# Redesigning a nanobody against ArsD

The target is the arsenical resistance operon trans-acting repressor ArsD, from Eubacterium: MKHKNQITIFAPIGAVKETPEALQIAVTIHALKGAGVNIRLVNFTDSPQDYSENIAVEEVLLRDGPDVFPLTIVDGEVFQKKEYPHYGELLAWSAGVPQVL

The starting nanobody, numbered sequentially along its chain: QVQLQESGGGLVQAGGSLRLTCALSERNPIILPMGWFRQPPGKEREFVASLFSIDGTTHYTDSVKGRFTISRDNAENTLYLQMNSLKTEDTAVYYCAALILRGRSPGDFKTYWGQGTQVTVSS

Structure prediction before any mutation:
């Protein structure tokens, strides 16, 4: 199955790149890109305009506040809030496996 | 502390227009996104429109595209919702919301809500 779904992970707005959590997701994303997954991690300080690209991101941010981050969007839909996904979840979502909940 | 105050609601006939205003009480707030939600009678609060302060990007729910316009007056810290071609389905309490910086860290934003303004569209 091809990895066609685009996955975007939004870091918390105040996140810094050197925390253990940030380093771990960066390693995970690197491995997934090597596997052909269409995936990117965005950080607010590097690219704040990326946080405005998707209506679903704006809605949850306004409704629920910044505690929704980390936020994972797959093809414009919210797939996970508050936690970085694990490797297996991201791989499955990239292949079009439906989110159970 | 910070208050959002909606105004401009009321009773209007279908096909008419209203302009909602949301005034923020704090001088010079640092705001990230702001927007409008609505709660139709007997239904859950739903998203209407948003505006992202950094680049001015706007989003609209499908049912209002082409009819509603969100805008901001930066000098007066005021958010607007221009509502044209109103339909009975637009009847709801309209709430403004804004994500406002409440600390020294860049991630210390909090969502603030207004108390709502009633819009009633009669046929």
């Amino acid at each position: 199955m091809k990895h066609k779904n685009q996955i975007t992970i939004f870091a918390p707005i105040g996140a810094v790149k050197e925390t253990p959590e940030a380093l771990q997701i960066a390693v995970t994303i690197h491995a997934l890109k090597g596997a052909g997954v269409n995936i990117r991690l965005v950080n607010f300080t590097d690219s704040p305009q990326d946080y405005s690209e998707n209506i679903a991101v704006e809605e949850v941010l306004l409704r629920d506040g910044p505690d929704v981050f980390p936020l994972t969007i797959v093809d414009g839909e919210v797939f996970q809030k508050k936690e970085y996904p694990h490797y297996g979840e991201l791989l499955a979502w990239s292949a079009g496996v439906p989110q159970v909940l | 502390q910070v208050q959002l105050q909606e105004s401009g609601g009321g009773l209007v006939q279908a096909g008419g227009s209203l302009r909602l205003t949301c005034a923020l009480s704090e001088r010079n707030p640092i705001i990230l996104p702001m927007g409008w939600f609505r709660q139709p009678p007997g239904k859950e609060r739903e998203f209407v429109a948003s505006l992202f302060s950094i680049d001015g990007t706007t989003h609209y729910t499908d049912s209002v595209k082409g009819r509603f316009t969100i805008s901001r007056d930066n000098a007066e810290n005021t958010l607007y919702l221009q509502m044209n071609s109103l339909k009975t389905e637009d009847t709801a309490v309209y709430y403004c919301a804004a994500l406002i910086l409440r600390g020294r860290s860049p991630g210390d934003f909090k969502t603030y809500w207004g108390q709502g303004t009633q819009v009633t569209v009669s046929s």

All structures and outcomes here are computed predictions, plausible but untested by experiment.

## Design 1: Phe109

Relative to the starting sequence, isoleucine in place of Phe109 made the predicted interaction with the target weaker. In the binder's CDR3 loop, the phenylalanine had only grazed the target's Pro66, yet with isoleucine the complex could not be modelled reliably. So faint a contact hardly explains the loss. The starting nanobody remained the parent sequence, the best so far and the basis for the next substitution.

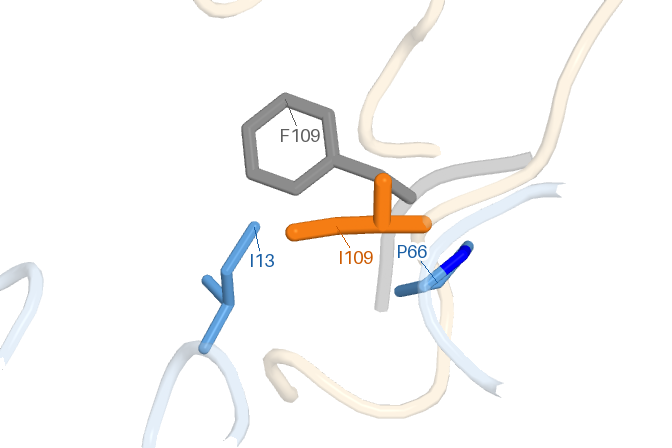
Isoleucine in place of Phe109 near the target's Ile13 and Pro66, with the old side chain gray, the new one orange and target residues blue. These views use one predicted model apiece and draw its polar contacts as dashes; the description keeps to bonds found in a majority of the models.

## Design 2: Phe109

With tyrosine in place of Phe109, modelled binding was stronger than in the parent sequence. Tyrosine keeps the aromatic ring and adds a hydroxyl, and it brushed the target's Ile13 as well as Pro66. Both contacts were light, but a flat ring with extra reach may suit this spot better than a branched side chain. Tyr109 was carried forward.

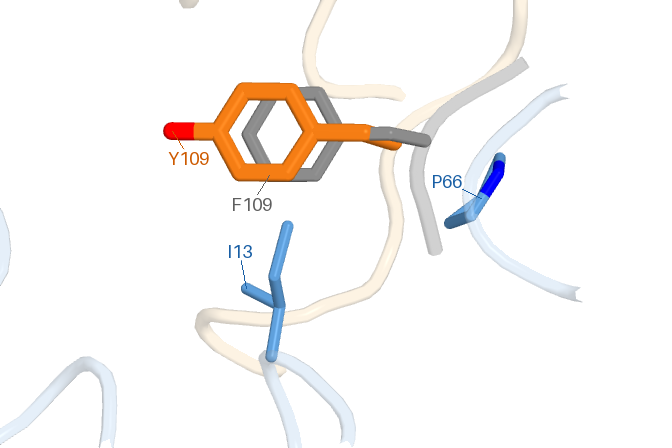
Tyrosine in place of Phe109, with the target's Ile13 and Pro66.

## Design 3: Pro33, Asp55, Ala98 and Leu99

Aspartate in place of Pro33, asparagine in place of Asp55, arginine in place of Ala98 and tyrosine in place of Leu99 together made predicted binding far weaker. No trustworthy pose emerged. Previously, Pro33, Ala98 and Leu99 had lain on or near the target's Leu61 and Leu62, while Asp55 hydrogen-bonded to its Ser52. Crowding those leucines with charge and bulk was probably costly, though no single substitution could be blamed.

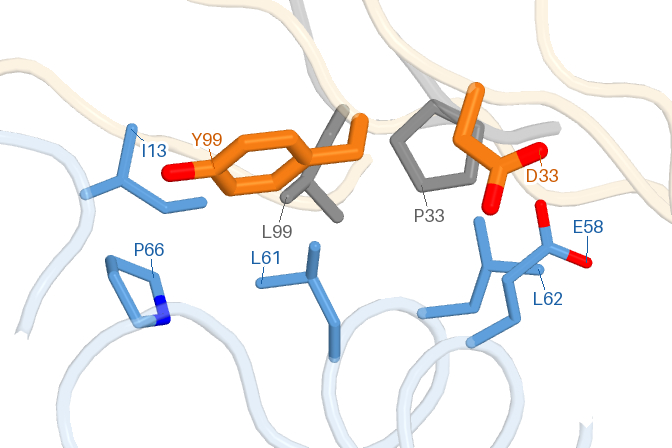
Tyrosine in place of Leu99 and aspartate in place of Pro33, with target residues including Glu58, Leu61 and Leu62.

## Design 4: Phe52

Introduced into the parent sequence, leucine in place of Phe52 produced a large loss in computed binding. This CDR2 ring had rested against the target's Ser52 and Glu58, and without it the binder's position became uncertain. Leucine is also hydrophobic, so the ring's size and flat shape probably mattered.

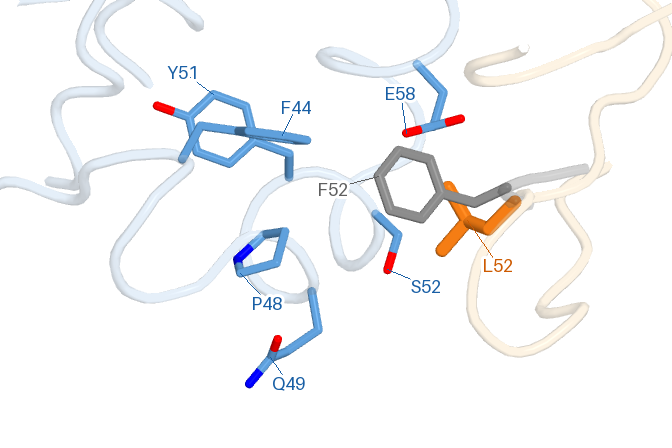
Leucine in place of Phe52, laid onto the parent's pose, with target residues including Pro48, Tyr51, Ser52 and Glu58.

## Design 5: Asp55

With asparagine in place of Asp55, expected affinity decreased. The neutral amide kept this CDR2 position's hydrogen bond to the target's Ser52, and the binder's Ser50 even gained one to the target's Glu58. The contacts did not explain the decline, and Asp55 stayed.

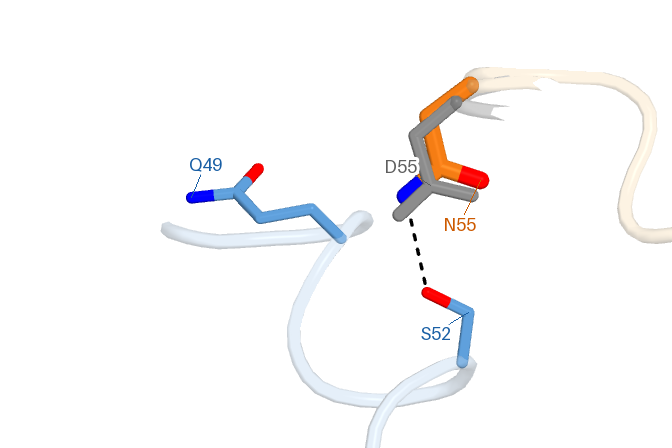
Asparagine in place of Asp55, beside the target's Gln49 and Ser52.

## Design 6: Thr111

Asparagine in place of Thr111 seemed to help predicted binding. In the parent sequence, this CDR3 threonine had only skimmed the target's Leu61, Leu62, Gly65 and Pro66. Asparagine hydrogen-bonded to the backbone of Leu62 and Arg63 and settled against Gly65. Its amide probably suited the exposed backbone near the end of this helix.

Elsewhere, the binder's Phe37 gained contact with the target's Glu59, while the binder's His59 came away from the target's Glu58. Asn111 joined the parent sequence.

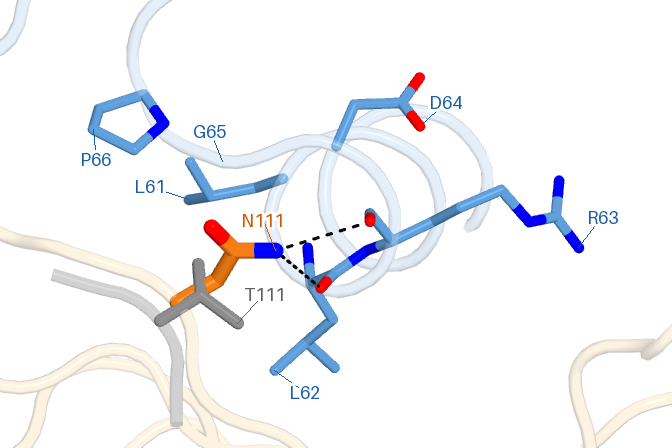
Asparagine in place of Thr111, along the target's stretch from Leu61 to Pro66.

## Design 7: Leu32, Gly35, Gly107 and Tyr109

Relative to the parent sequence, lysine in place of Leu32, isoleucine in place of Gly35, lysine in place of Gly107 and methionine in place of Tyr109 made the modelled interaction far weaker. No dependable complex was found. Leu32 had leaned on the target's Phe44 and Tyr109 on its Ile13, while Gly35 sat near its Leu62 and Gly107 near its Ile13 and Gly14. Disturbed hydrophobic packing or crowding at either glycine could have been responsible.

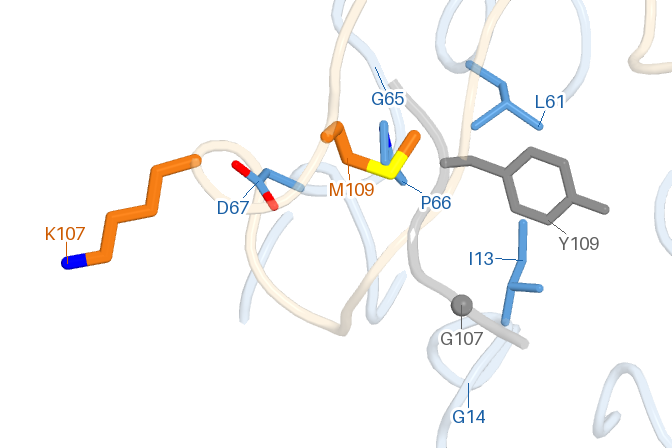
Methionine in place of Tyr109 and lysine in place of Gly107, laid onto the parent's pose, with target residues including Ile13, Gly14 and Pro66.

## Design 8: Pro33

In the variant with threonine in place of Pro33, predicted binding was stronger than in the parent sequence. The CDR1 proline had packed against the target's Leu61 and Leu62. Threonine held on to Leu62 and added a hydrogen bond to Glu58. Having both a methyl and a hydroxyl likely suited a spot where a leucine adjoins a carboxylate. Thr33 was kept.

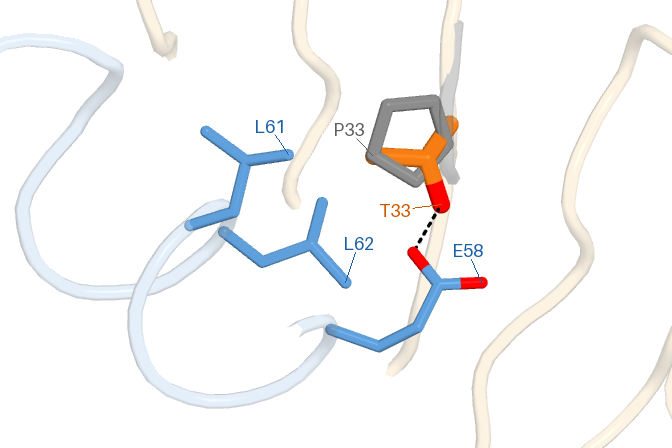
Threonine in place of Pro33, with the target's Glu58, Leu61 and Leu62.

## Design 9: Gly35, Ala97, Gly107 and Asn111

Tryptophan in place of Gly35, serine in place of Ala97, leucine in place of Gly107 and tyrosine in place of Asn111 together made computed binding much weaker. The binder could not be placed with confidence. Gly35 and Ala97 had just reached the target's Leu62, and Gly107 its Ile13 and Gly14, so there may have been little room for bulk. Losing the amide that bonded to the target's backbone was another possible cause.

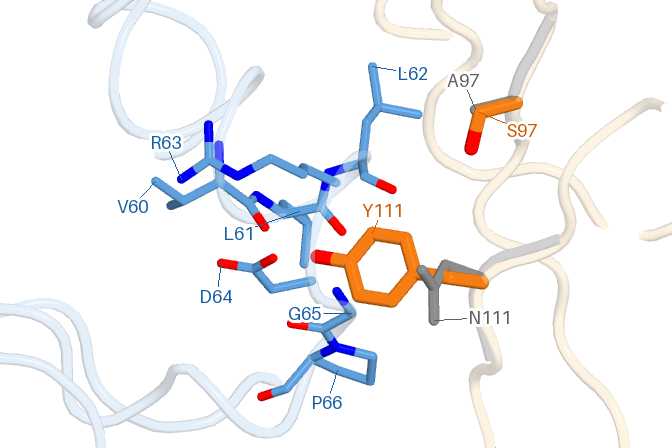
Tyrosine in place of Asn111 and serine in place of Ala97, laid onto the parent's pose, with the target's Val60 through Pro66.

## Design 10: Gly35, Ser50, Pro106 and Asn111

Introduced together, isoleucine in place of Gly35, proline in place of Ser50, leucine in place of Pro106 and aspartate in place of Asn111 produced a large loss in predicted binding. The pose was unresolved. Ser50 had packed against the target's Glu58, while Gly35 and Pro106 grazed its Leu62 and Ile13, respectively. Aspartate's side chain cannot donate hydrogen bonds as asparagine's does, and proline can distort a strand, but neither effect was isolated.

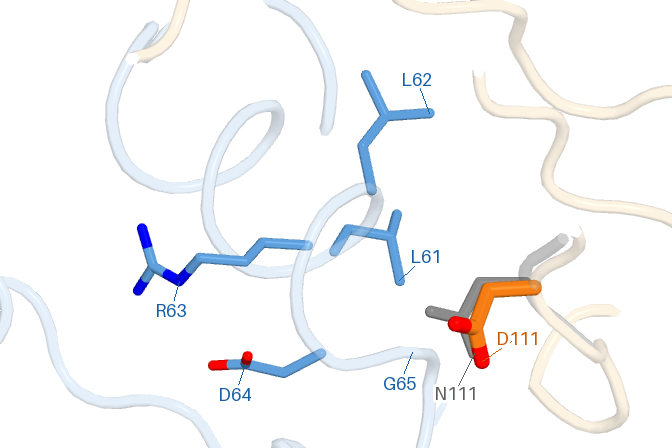
Aspartate in place of Asn111, laid onto the parent's pose, with the target's Leu61 through Gly65.

## Design 11: Phe52

With lysine in place of Phe52, expected affinity fell sharply. Lysine still touched the target's Ser52 and Glu58 and reached Glu53, but it gave up Pro48. The binder's Ile54 also lost the target's Phe44 and Pro48, and its Phe37 lost the target's Glu59. A positive charge near glutamates apparently could not replace the ring's packing.

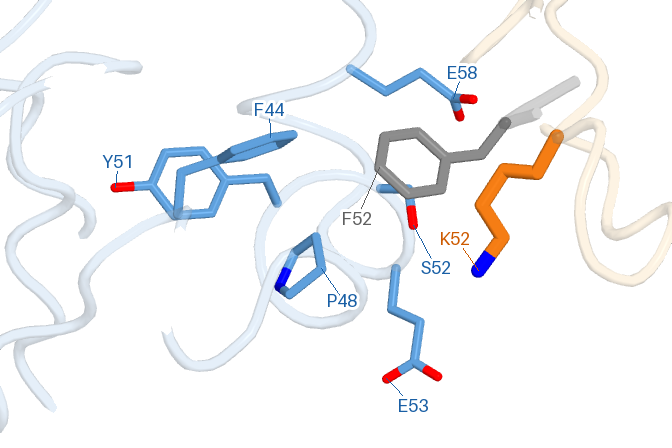
Lysine in place of Phe52, with target residues including Pro48, Ser52, Glu53 and Glu58.

## Design 12: Asp55, Leu99, Pro106 and Lys110

Asparagine in place of Asp55, valine in place of Leu99, isoleucine in place of Pro106 and arginine in place of Lys110 together seemed to help modelled binding. Val99 touched the target's Leu61 and Leu62, where leucine had met only Leu61. Ile106 traded a glancing contact with the target's Ile13 for packing on Phe44. Asn55 kept the hydrogen bond to the target's Ser52 but lost contact with Gln49, and Arg110, like the lysine, merely brushed the target's Pro66.

The binder's Thr33, Phe52 and Ala97 also gained packing on the target's Leu61, Tyr51 and Leu62, respectively. Better hydrophobic fit was a plausible cause, but no substitution could take sole credit, and Asn55 alone had earlier been predicted to hurt. All four were carried forward.

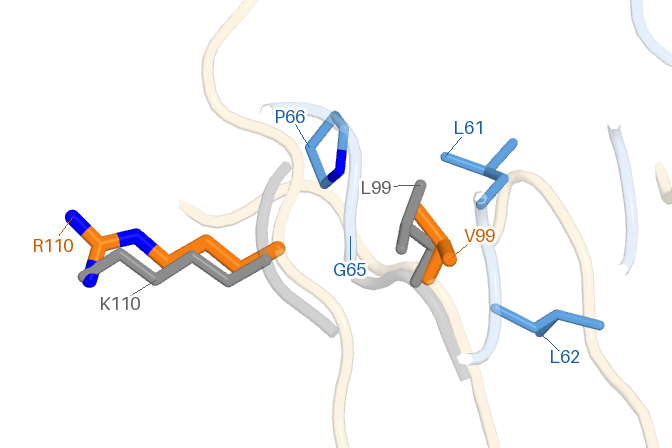
Valine in place of Leu99 and arginine in place of Lys110, with the target's Leu61, Leu62, Gly65 and Pro66.

## Design 13: Leu32, Thr33, Met34 and Gly107

Relative to the parent sequence, proline in place of Leu32, aspartate in place of Thr33, glycine in place of Met34 and leucine in place of Gly107 made the predicted interaction far weaker. Asp33 put a negative charge beside the target's Glu58, where threonine had hydrogen-bonded, suggesting repulsion. Pro32 lost the target's Phe44, Leu107 found no lasting partner, and position 34 still only skimmed the target's Leu62.

The binder's Tyr109 gained packing on the target's Pro66, but its Phe52 and His59 lost the target's Tyr51 and Asn54. Several of these changes may have contributed.

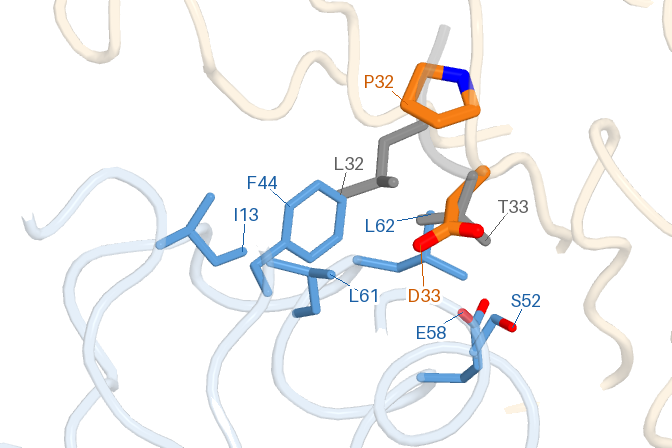
Aspartate in place of Thr33 and proline in place of Leu32, with target residues including Phe44, Glu58, Leu61 and Leu62.

## Design 14: Ser50

With leucine in place of Ser50, computed binding was much weaker than in the parent sequence. The larger CDR2 side chain kept contact with the target's Glu58 and added Leu62. However, the binder's Phe52 lost the target's Tyr51, and its His59 lost the target's Asn54. The extra bulk may have wedged the neighboring surfaces apart.

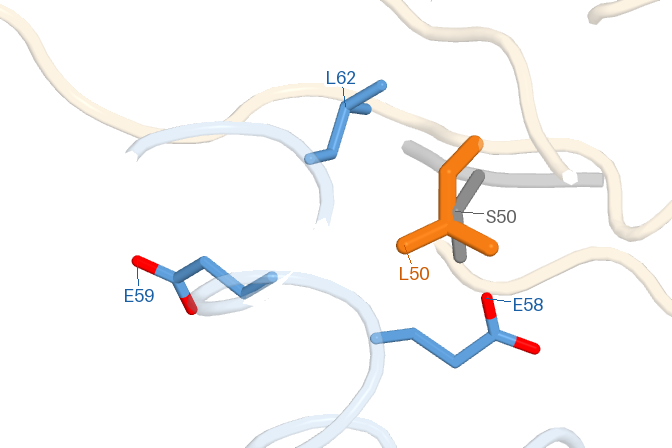
Leucine in place of Ser50, with the target's Glu58, Glu59 and Leu62.

## Design 15: Phe52

In the current parent sequence, leucine in place of Phe52 made predicted binding far weaker. The ring had spanned the target's Pro48, Tyr51, Ser52 and Glu58, whereas leucine reached only Ser52. The binder's Asn55 and Thr57 also let go of the target's Ser52, and its His59 stopped packing on Asn54. The ring appeared to seat much of CDR2.

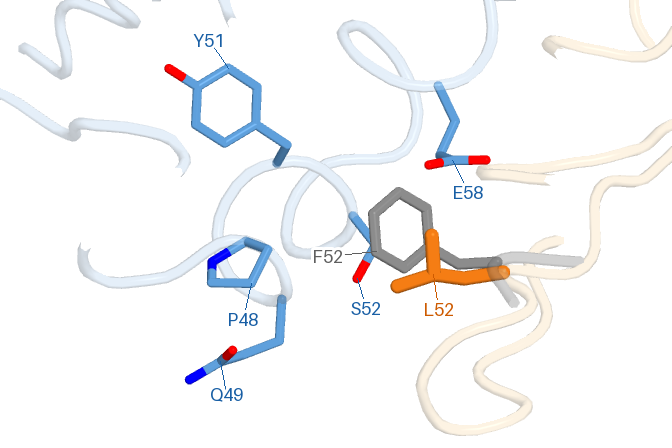
Leucine in place of Phe52, with the target's Pro48, Gln49, Tyr51, Ser52 and Glu58.

## Design 16: Thr57

Introduced into the parent sequence, isoleucine in place of Thr57 produced essentially no change in modelled binding. Both branched side chains rested on the target's Ser52, suggesting that the hydroxyl was dispensable and extra hydrophobicity added little. Thr57 stayed.

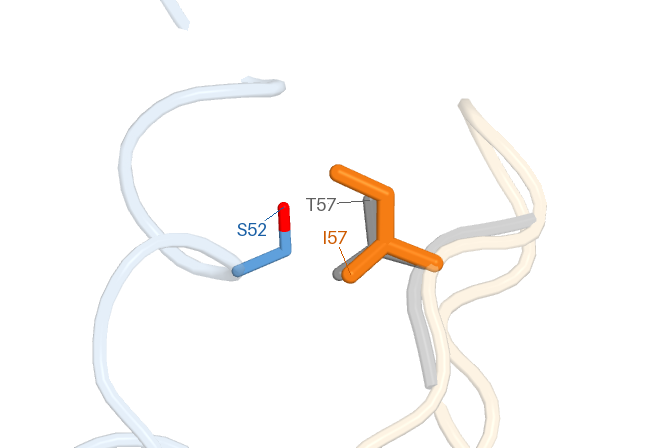
Isoleucine in place of Thr57, beside the target's Ser52.

## Design 17: Gly35, Asn55, Thr57 and Gly107

With isoleucine in place of Gly35, arginine in place of Asn55, serine in place of Thr57 and leucine in place of Gly107, expected affinity dropped steeply. No reliable pose remained. Asn55 and Thr57 had both engaged the target's Ser52, while the glycines lay near its Leu62 and Gly14. Disruption around Ser52 and crowding at the glycines were both plausible causes.

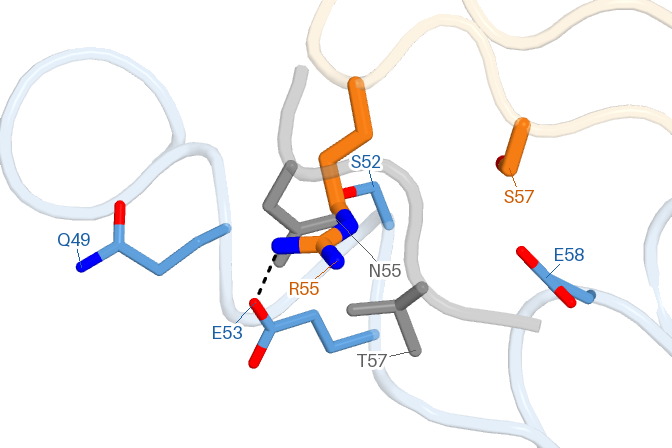
Arginine in place of Asn55 and serine in place of Thr57, with the target's Gln49, Ser52, Glu53 and Glu58.

## What the predictions favor

Design 12 was the best overall, with a confidently modelled interface and far better predicted binding than the start. It carried Thr33, Asn55, Val99, Ile106, Tyr109, Arg110 and Asn111.

Its sequence: QVQLQESGGGLVQAGGSLRLTCALSERNPIILTMGWFRQPPGKEREFVASLFSINGTTHYTDSVKGRFTISRDNAENTLYLQMNSLKTEDTAVYYCAAVILRGRSIGDYRNYWGQGTQVTVSS

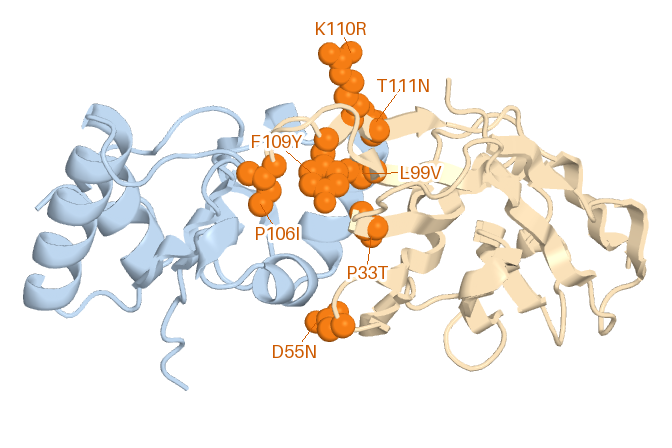
The final complex, with the target pale blue, the binder pale orange and side chains that differ from the start as orange spheres.

The predictions favored an aromatic ring at binder position 52, covering the target's Pro48, Tyr51, Ser52 and Glu58. They also favored neutral hydrogen-bond donors: threonine at 33 for the target's Glu58, and asparagine at 111 for the backbone of its Leu62 and Arg63. At 109, near the target's Ile13, tyrosine was preferred.

Hydrophobic packing carried much of the rest. The binder's Ala97 and Val99 met the target's Leu62, Leu32 and Ile106 met its Phe44, and framework residues Phe37, Phe47 and Trp113 lined its helix from Ile55 to Arg63. The binder's Asn55 and His59 hydrogen-bonded to the target's Ser52, while position 57 tolerated threonine or isoleucine.

The predictions argued against leucine or lysine at binder position 52, isoleucine at 109 and bulk at 50. Aspartate at 33 or 111 and larger residues at Gly35 or Gly107 also looked worth avoiding, though these were only tried alongside other substitutions.